A nanobody against a Fibrobacter DUF4258 protein

The surface covered by this nanobody spanned strands bearing hydrophobic side chains, neighboring loops and a lysine-bearing stretch of helix. It belonged to a DUF4258 domain-containing protein from an unclassified Fibrobacter. All structures and changes in binding described here were predicted, and none was measured.

Target sequence: MNITDHAADQMKKRGFTAEMLGKLVKGRYWLKLSPQRKDRYLITGFVDGKWWTVVTEKDLYTMVTVRRAHASEIEGD

Starting nanobody: EVQLVESGGGVVQPGGSLRLSCVASRIGSRILGMAWYRQTPGNQRDWLATILRSGTTQYADSVKGRFTVSRDNAKNTVYLQMNSLRPEDTALYYCRDLSARYWGQGTLVTVSS

This is the structural model for those sequences.
Amino acid sequence: MNITDHAADQMKKRGFTAEMLGKLVKGRYWLKLSPQRKDRYLITGFVDGKWWTVVTEKDLYTMVTVRRAHASEIEGD
Amino acid sequence: EVQLVESGGGVVQPGGSLRLSCVASRIGSRILGMAWYRQTPGNQRDWLATILRSGTTQYADSVKGRFTVSRDNAKNTVYLQMNSLRPEDTALYYCRDLSARYWGQGTLVTVSS
């Protein structure tokens, strides 16, 4: 993934590491178009005991931010 | 590890068409989303199109109306149909999913008279 400067800052702030990103994308995750921004995708997975959401641009490659998952994002399918 | 292999590139005249393929090298991969990119020498890779397993698609403005992305889930393959090709479409074309650590070799498309 291409990690933007903002995404890198959020990773530091929230304790989400590059290793955790690797676990998330190689593990079981959900992928959906953001209901709030049609130019963003949400990738939600369970990593190291917590649910996380990575937000990307339309390219599925440029990471915009990372945060703890919202409840609605955890319920997948 | 999942590897995606691009194919279908070649030489074509302006106004022509090509269909590129992106095939997962390992069966049973859970590929929920794939995207196409292209790159010219000395430049960064440009995003072209994204397709999700659900069938959701998005396109870069530069290719809207000329390029169509599709997928065949039974074959674990994504296609890029390129119509009305122009000399500026000459590039090395790549596909990629979320889990990929490396870019593939790409497939070369040359649009020239």
């Amino acid at each position: 993934m291409n990690i933007t400067d903002h995404a890198a800052d959020q990773m530091k702030k929230r304790g989400f590491t590059a290793e955790m990103l690797g676990k998330l994308v190689k593990g079981r995750y959900w992928l959906k178009l953001s209901p709030q921004r049609k130019d963003r995708y949400l990738i939600t997975g369970f990593v190291d005991g917590k649910w996380w959401t990575v937000v990307t641009e339309k390219d599925l490659y440029t990471m915009v931010t990372v945060r703890r998952a919202h409840a609605s994002e955890i319920e997948g399918d | 590890e999942v590897q995606l292999v691009e194919s279908g590139g070649g030489v074509v005249q302006p106004g022509g068409s090509l269909r590129l393929s992106c095939v997962a090298s390992r069966i049973g991969s859970r590929i929920l989303g794939m995207a196409w990119y292209r790159q010219t020498p000395g430049n960064q890779r440009d995003w072209l199109a994204t397709i999700l397993r659900s069938g959701t698609t998005q396109y870069a403005d530069s290719v809207k109306g000329r390029f169509t992305v599709s997928r065949d889930n039974a074959k674990n393959t994504v296609y890029l149909q390129m119509n009305s090709l122009r000399p500026e479409d000459t590039a090395l074309y790549y596909c990629r999913d979320l889990s990929a650590r490396y870019w593939g070799q790409g497939t070369l498309v040359t649009v020239s008279s």

Numbering runs sequentially along each chain, without an antibody scheme. Every substitution was made in the binder, on the baseline, meaning the best design up to that point.

In the first trial, the Met34Val form was predicted to perform far worse than the baseline. Met34, in CDR1, had only grazed the target's Leu60, yet the variant could not be placed reliably. So slight a contact does not explain the loss; the methionine may have supported the nanobody's own fold.

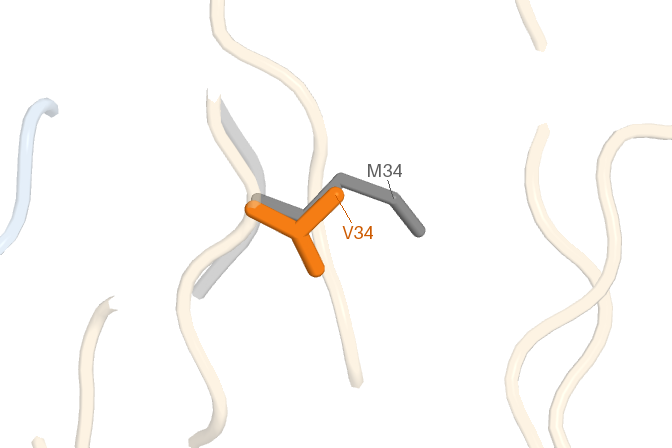
Met34Val, with no target residue near enough to draw; close-ups show the old side chain in gray, the new in orange and target residues in blue. The close-ups each come from a single predicted structure, whose polar contacts are dashed; the discussion ignores those that don't recur across predictions.

Introduced into the baseline, Leu52Pro + Arg96Glu produced a large predicted loss in binding. Leu52 in CDR2 had rested against the target's Leu31 and Tyr41, and Arg96 in CDR3 against its Tyr61. No dependable complex emerged, and either the backbone restriction or the charge reversal could have been responsible.

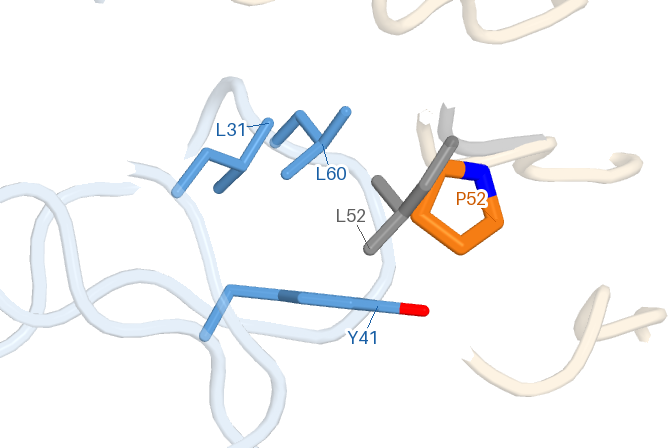
Leu52Pro laid onto the earlier pose, with target Leu31, Tyr41 and Leu60.

With Leu32Tyr, predicted binding came out far weaker than for the baseline. This CDR1 leucine had nestled against the target's Tyr29 and Leu31. The variant's position was uncertain, perhaps because a long, rigid ring did not fit there.

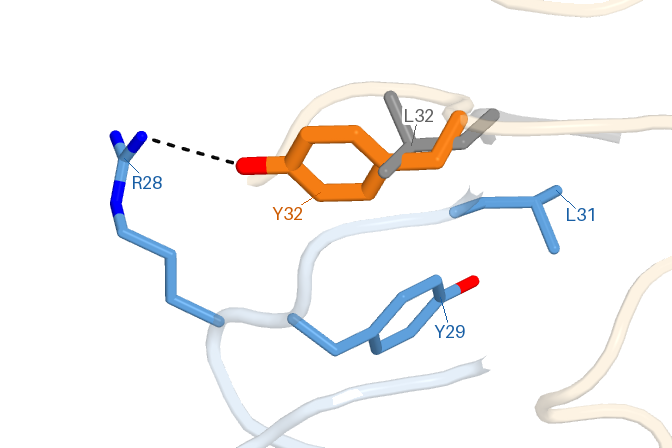
Leu32Tyr beside target Arg28, Tyr29 and Leu31.

Of the baseline and the Thr50Leu + Thr56Tyr variant, the better predicted binder was the baseline, by far. In CDR2, Thr50 had touched the target's Tyr41 and Leu60 and hydrogen-bonded to its Lys58 backbone, while Thr56 merely brushed Tyr41. The variant found no convincing fit. Leucine lacks a hydroxyl for that bond, although the bulky tyrosine may also have interfered.

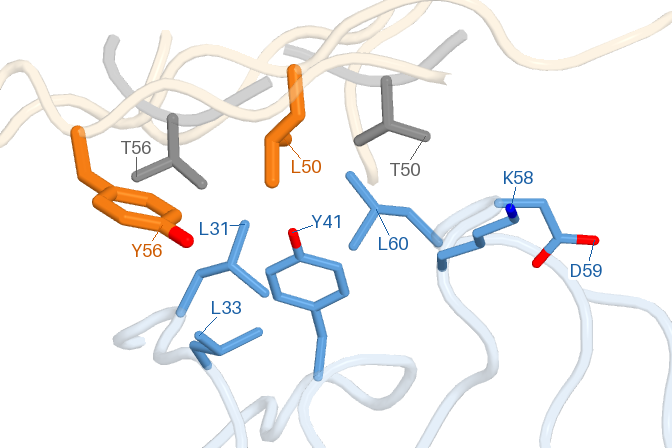
Thr50Leu + Thr56Tyr among target Leu31, Leu33, Tyr41, Lys58, Asp59 and Leu60.

The predicted effect of Arg101Asp on binding was favorable. The CDR3 arginine had held a positive charge near the target's positive Lys26, whereas aspartate formed a salt bridge with it. Turning repulsion into attraction was the likely benefit. Hydrogen bonds also appeared from the binder's Ser99 backbone to Lys26, and from its Gln58 to target Tyr41. This variant became the baseline.

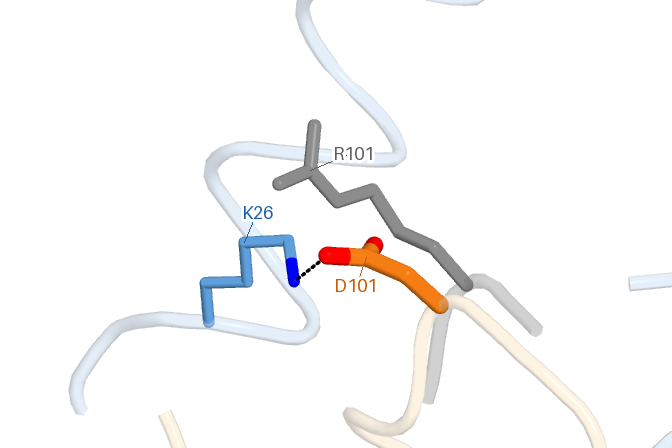
Arg101Asp beside target Lys26.

When it came to Thr50Ser + Leu98Gly, predicted binding got much worse. Leu98 in CDR3 had covered the target's Met1, Val25, Tyr29 and Ile43, a patch that glycine has no side chain to fill. Serine kept the hydroxyl of Thr50 but dropped a methyl group, possibly loosening contact with target Tyr41 and Leu60. The complex was poorly defined, and neither change could be singled out.

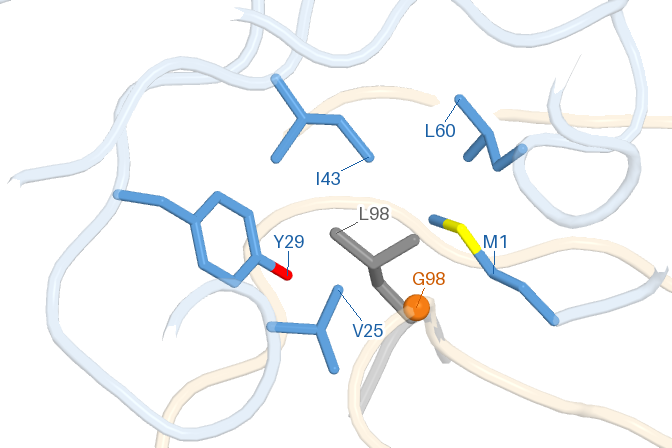
Leu98Gly with target Met1, Val25, Tyr29, Ile43 and Leu60.

The Gly33Ala form was predicted to perform far worse than the baseline. Gly33 in CDR1 had made only glancing contact with the target's Leu31 and Leu60, and alanine left the binding mode unresolved. Perhaps there was no room for even a methyl group, or the backbone needed glycine's freedom.

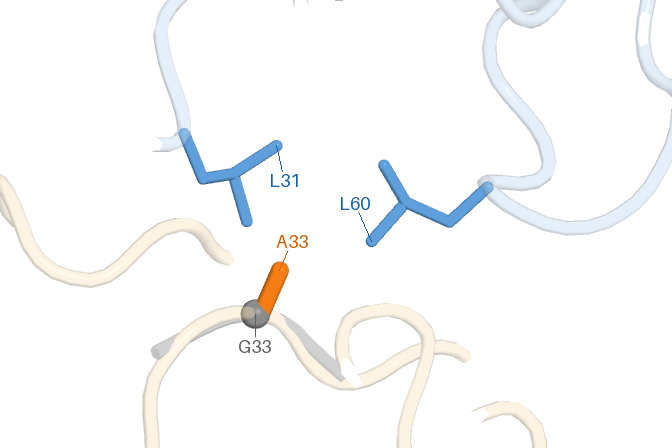
Gly33Ala laid onto the earlier pose, with target Leu31 and Leu60.

Introduced into the baseline, Leu52Ile produced a predicted gain in binding and was carried forward. Leucine had touched the target's Leu31, Lys32 and Tyr41; isoleucine retained Leu31 and Tyr41. The contacts alone do not explain the gain, though a side chain branching closer to the backbone may have sat more snugly on these strands.

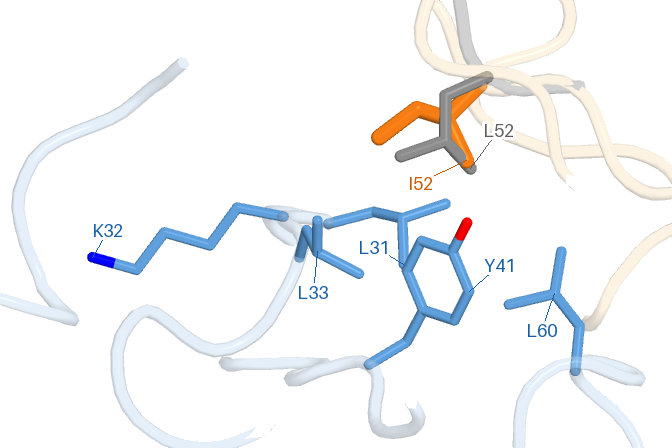
Leu52Ile against target Leu31, Lys32, Leu33, Tyr41 and Leu60.

With Ile52Pro, predicted binding came out far weaker than for the baseline. Where isoleucine had leaned on the target's Leu31 and Tyr41, proline gave no trustworthy arrangement. Its short ring probably reached them poorly and may have distorted CDR2.

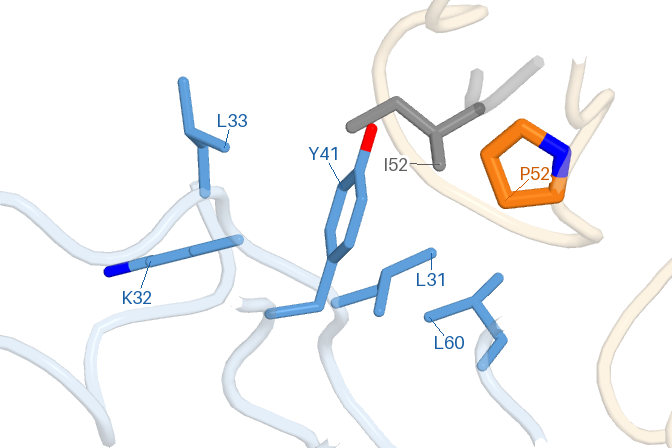
Ile52Pro near target Leu31, Lys32, Leu33, Tyr41 and Leu60.

Between the baseline and Gly33Ile, the baseline was much the better predicted binder. Glycine's faint contact with target Leu31 and Leu60 gave way to an uncertain complex. As with alanine, the position seemed unable to take a side chain, even with hydrophobic neighbors.

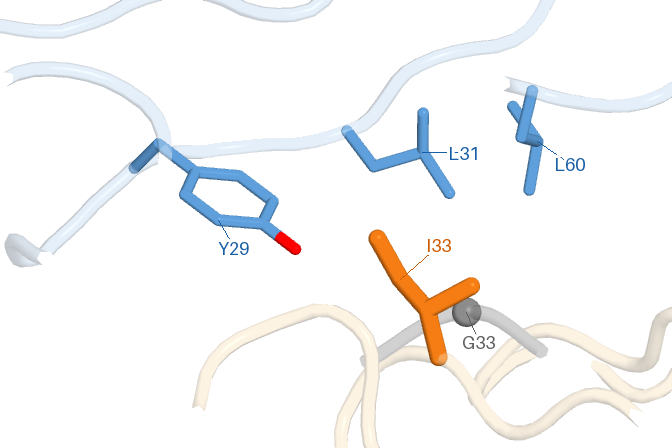
Gly33Ile near target Tyr29, Leu31 and Leu60.

The predicted effect of Ile52Ala was strongly detrimental, and the nanobody could not be reliably positioned. Alanine lacks proline's backbone constraint, so this suggested that losing the hydrophobic bulk against target Leu31 and Tyr41 was damaging in itself.

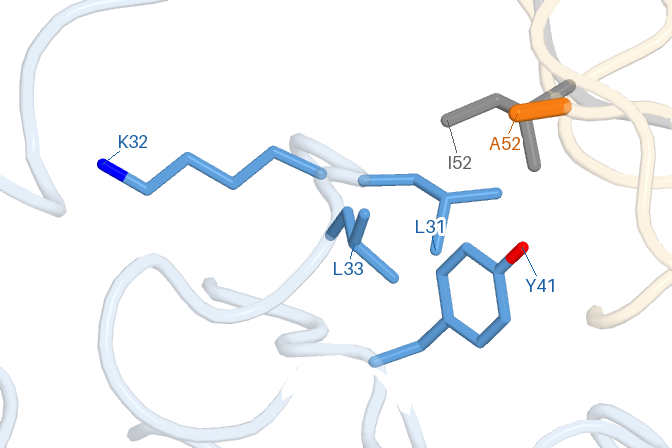
Ile52Ala laid onto the earlier pose, with target Leu31, Lys32, Leu33 and Tyr41.

As for Asp101Leu, predicted binding got worse. Leucine still lay against the target's Lys26, and the binder's framework Tyr37 gained contact with target Asp59, but the salt bridge was gone. The negative charge therefore seemed valuable beyond simply removing arginine's repulsion.

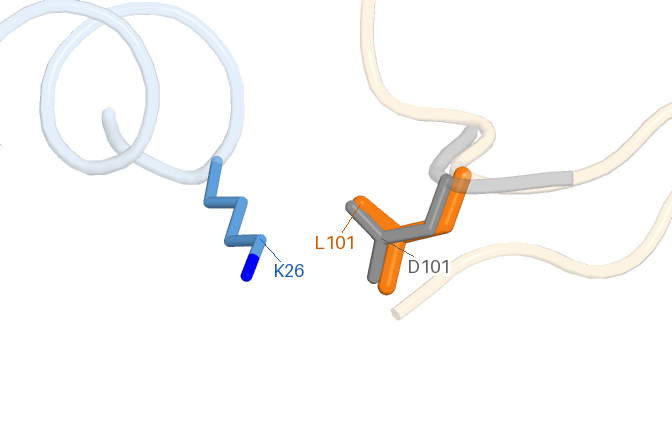
Asp101Leu beside target Lys26.

The Leu98Asp form was predicted to perform far worse than the baseline. Leucine had sat among the target's Tyr29, Ile43 and Leu60, and the variant had no well-supported placement. Burying a carboxylate in such a nonpolar patch would probably strip away its water with little in return.

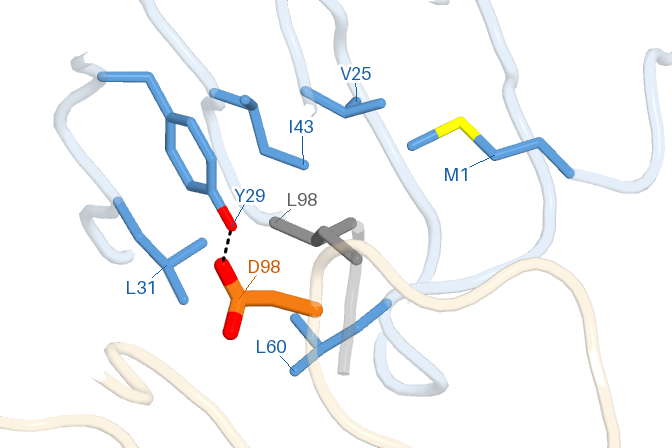
Leu98Asp among target Met1, Val25, Tyr29, Leu31, Ile43 and Leu60.

Introduced into the baseline, Leu32Phe + Ile52Pro produced a large predicted loss in binding. Leu32 had touched the target's Tyr29, and Ile52 its Leu31 and Tyr41; the variant's fit was indeterminate. Since Ile52Pro alone had been so costly, this said little about phenylalanine.

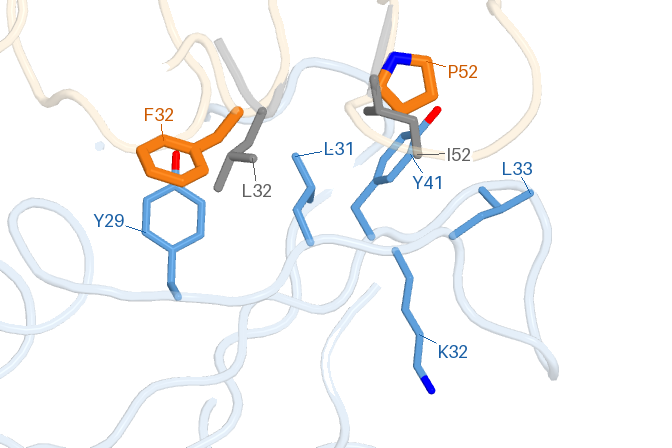
Leu32Phe + Ile52Pro laid onto the earlier pose, with target Tyr29, Leu31, Lys32, Leu33 and Tyr41.

With Arg96Val, predicted binding came out far weaker than for the baseline. Arginine had lain along the target's Tyr61, and valine yielded no credible complex. A long, positive side chain can cover an aromatic ring in a way that short valine probably could not.

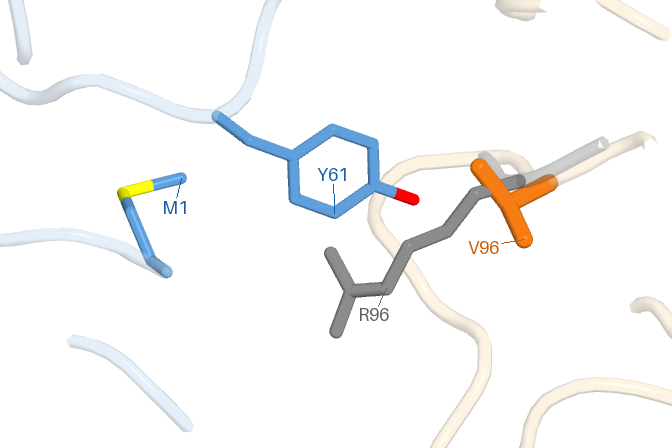
Arg96Val near target Met1 and Tyr61.

Of the baseline and the Gln58Ser + Leu98Pro variant, the better predicted binder was the variant, by a wide margin, and it became the baseline. In CDR2, serine gave up glutamine's hydrogen bond to the target's Lys38 backbone, but kept the one to Tyr41 and still touched Tyr41 and target Lys58. Proline retained leucine's contacts with target Tyr29 and Ile43, exchanging Leu60 for Val25. The binder's Tyr37 and Thr56 also gained contact with target Asp59 and Leu33, respectively. Proline may have stiffened CDR3 while keeping it nonpolar, and serine may have allowed a closer approach, but neither was tested alone.

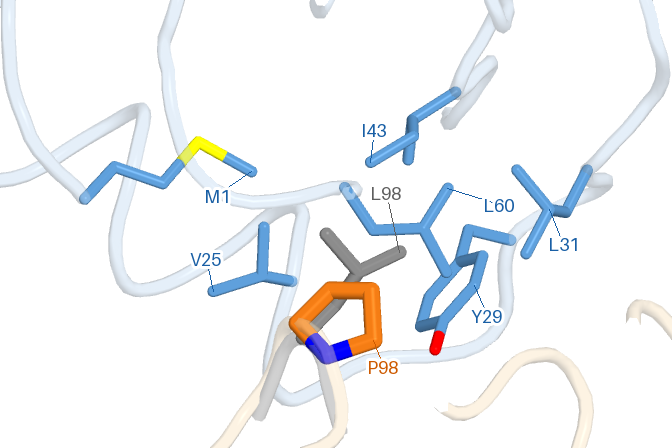
Leu98Pro among target Met1, Val25, Tyr29, Leu31, Ile43 and Leu60.

The predicted effect of Leu32Trp + Arg96Asp was strongly detrimental. Tryptophan met the target's Tyr29 as leucine had. Aspartate only skimmed target Tyr61, which arginine had both covered and hydrogen-bonded, and the binder's Ser99 stopped pressing against target Lys26. The loss at Tyr61 was a plausible cause, though tryptophan may have contributed.

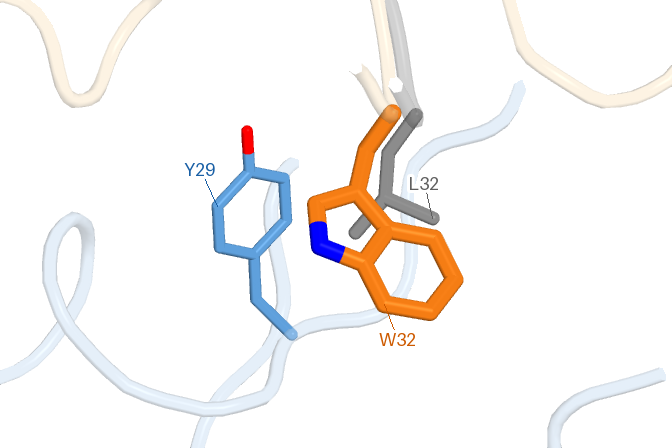
Leu32Trp beside target Tyr29.

The best design overall carried Leu52Ile + Gln58Ser + Leu98Pro + Arg101Asp. It was predicted to bind far better than the starting nanobody, with a confidently modelled interface.

Final nanobody: EVQLVESGGGVVQPGGSLRLSCVASRIGSRILGMAWYRQTPGNQRDWLATIIRSGTTSYADSVKGRFTVSRDNAKNTVYLQMNSLRPEDTALYYCRDPSADYWGQGTLVTVSS

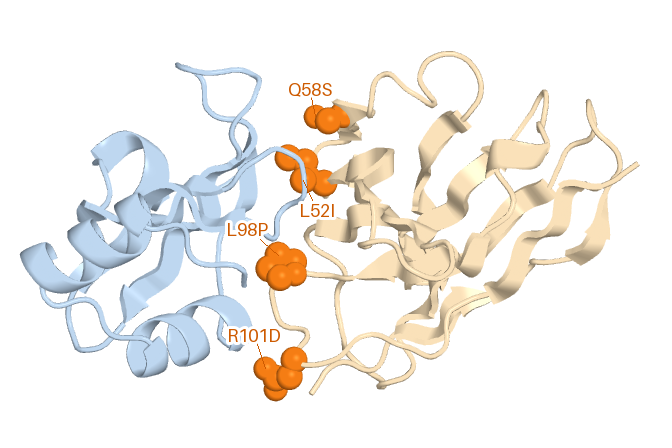
The final complex, with the target in pale blue, the binder in pale orange and side chains differing from the start as orange spheres.

For this target, the predictions favored well-fitted nonpolar side chains surrounded by specific polar contacts. Binder position 52 did best with isoleucine against target Leu31 and Tyr41. Position 98 suited a nonpolar residue over target Val25, Tyr29 and Ile43, with proline favored in combination with Ser58, whose hydroxyl bonded to target Tyr41. Position 101 called for a negative charge facing target Lys26, and position 96 for arginine along target Tyr61.

The favored design also kept Leu32 against target Tyr29, Thr50 bonded to the target's Lys58 backbone, and framework Tyr37 and Trp47 against the loop carrying target Asp59. The predictions argued against proline or alanine at binder position 52, aspartate at 98, a shorter side chain at 96, a positive charge at 101 and tyrosine at 32. They also favored leaving the binder's Gly33 and Met34 alone, however little these touched the target.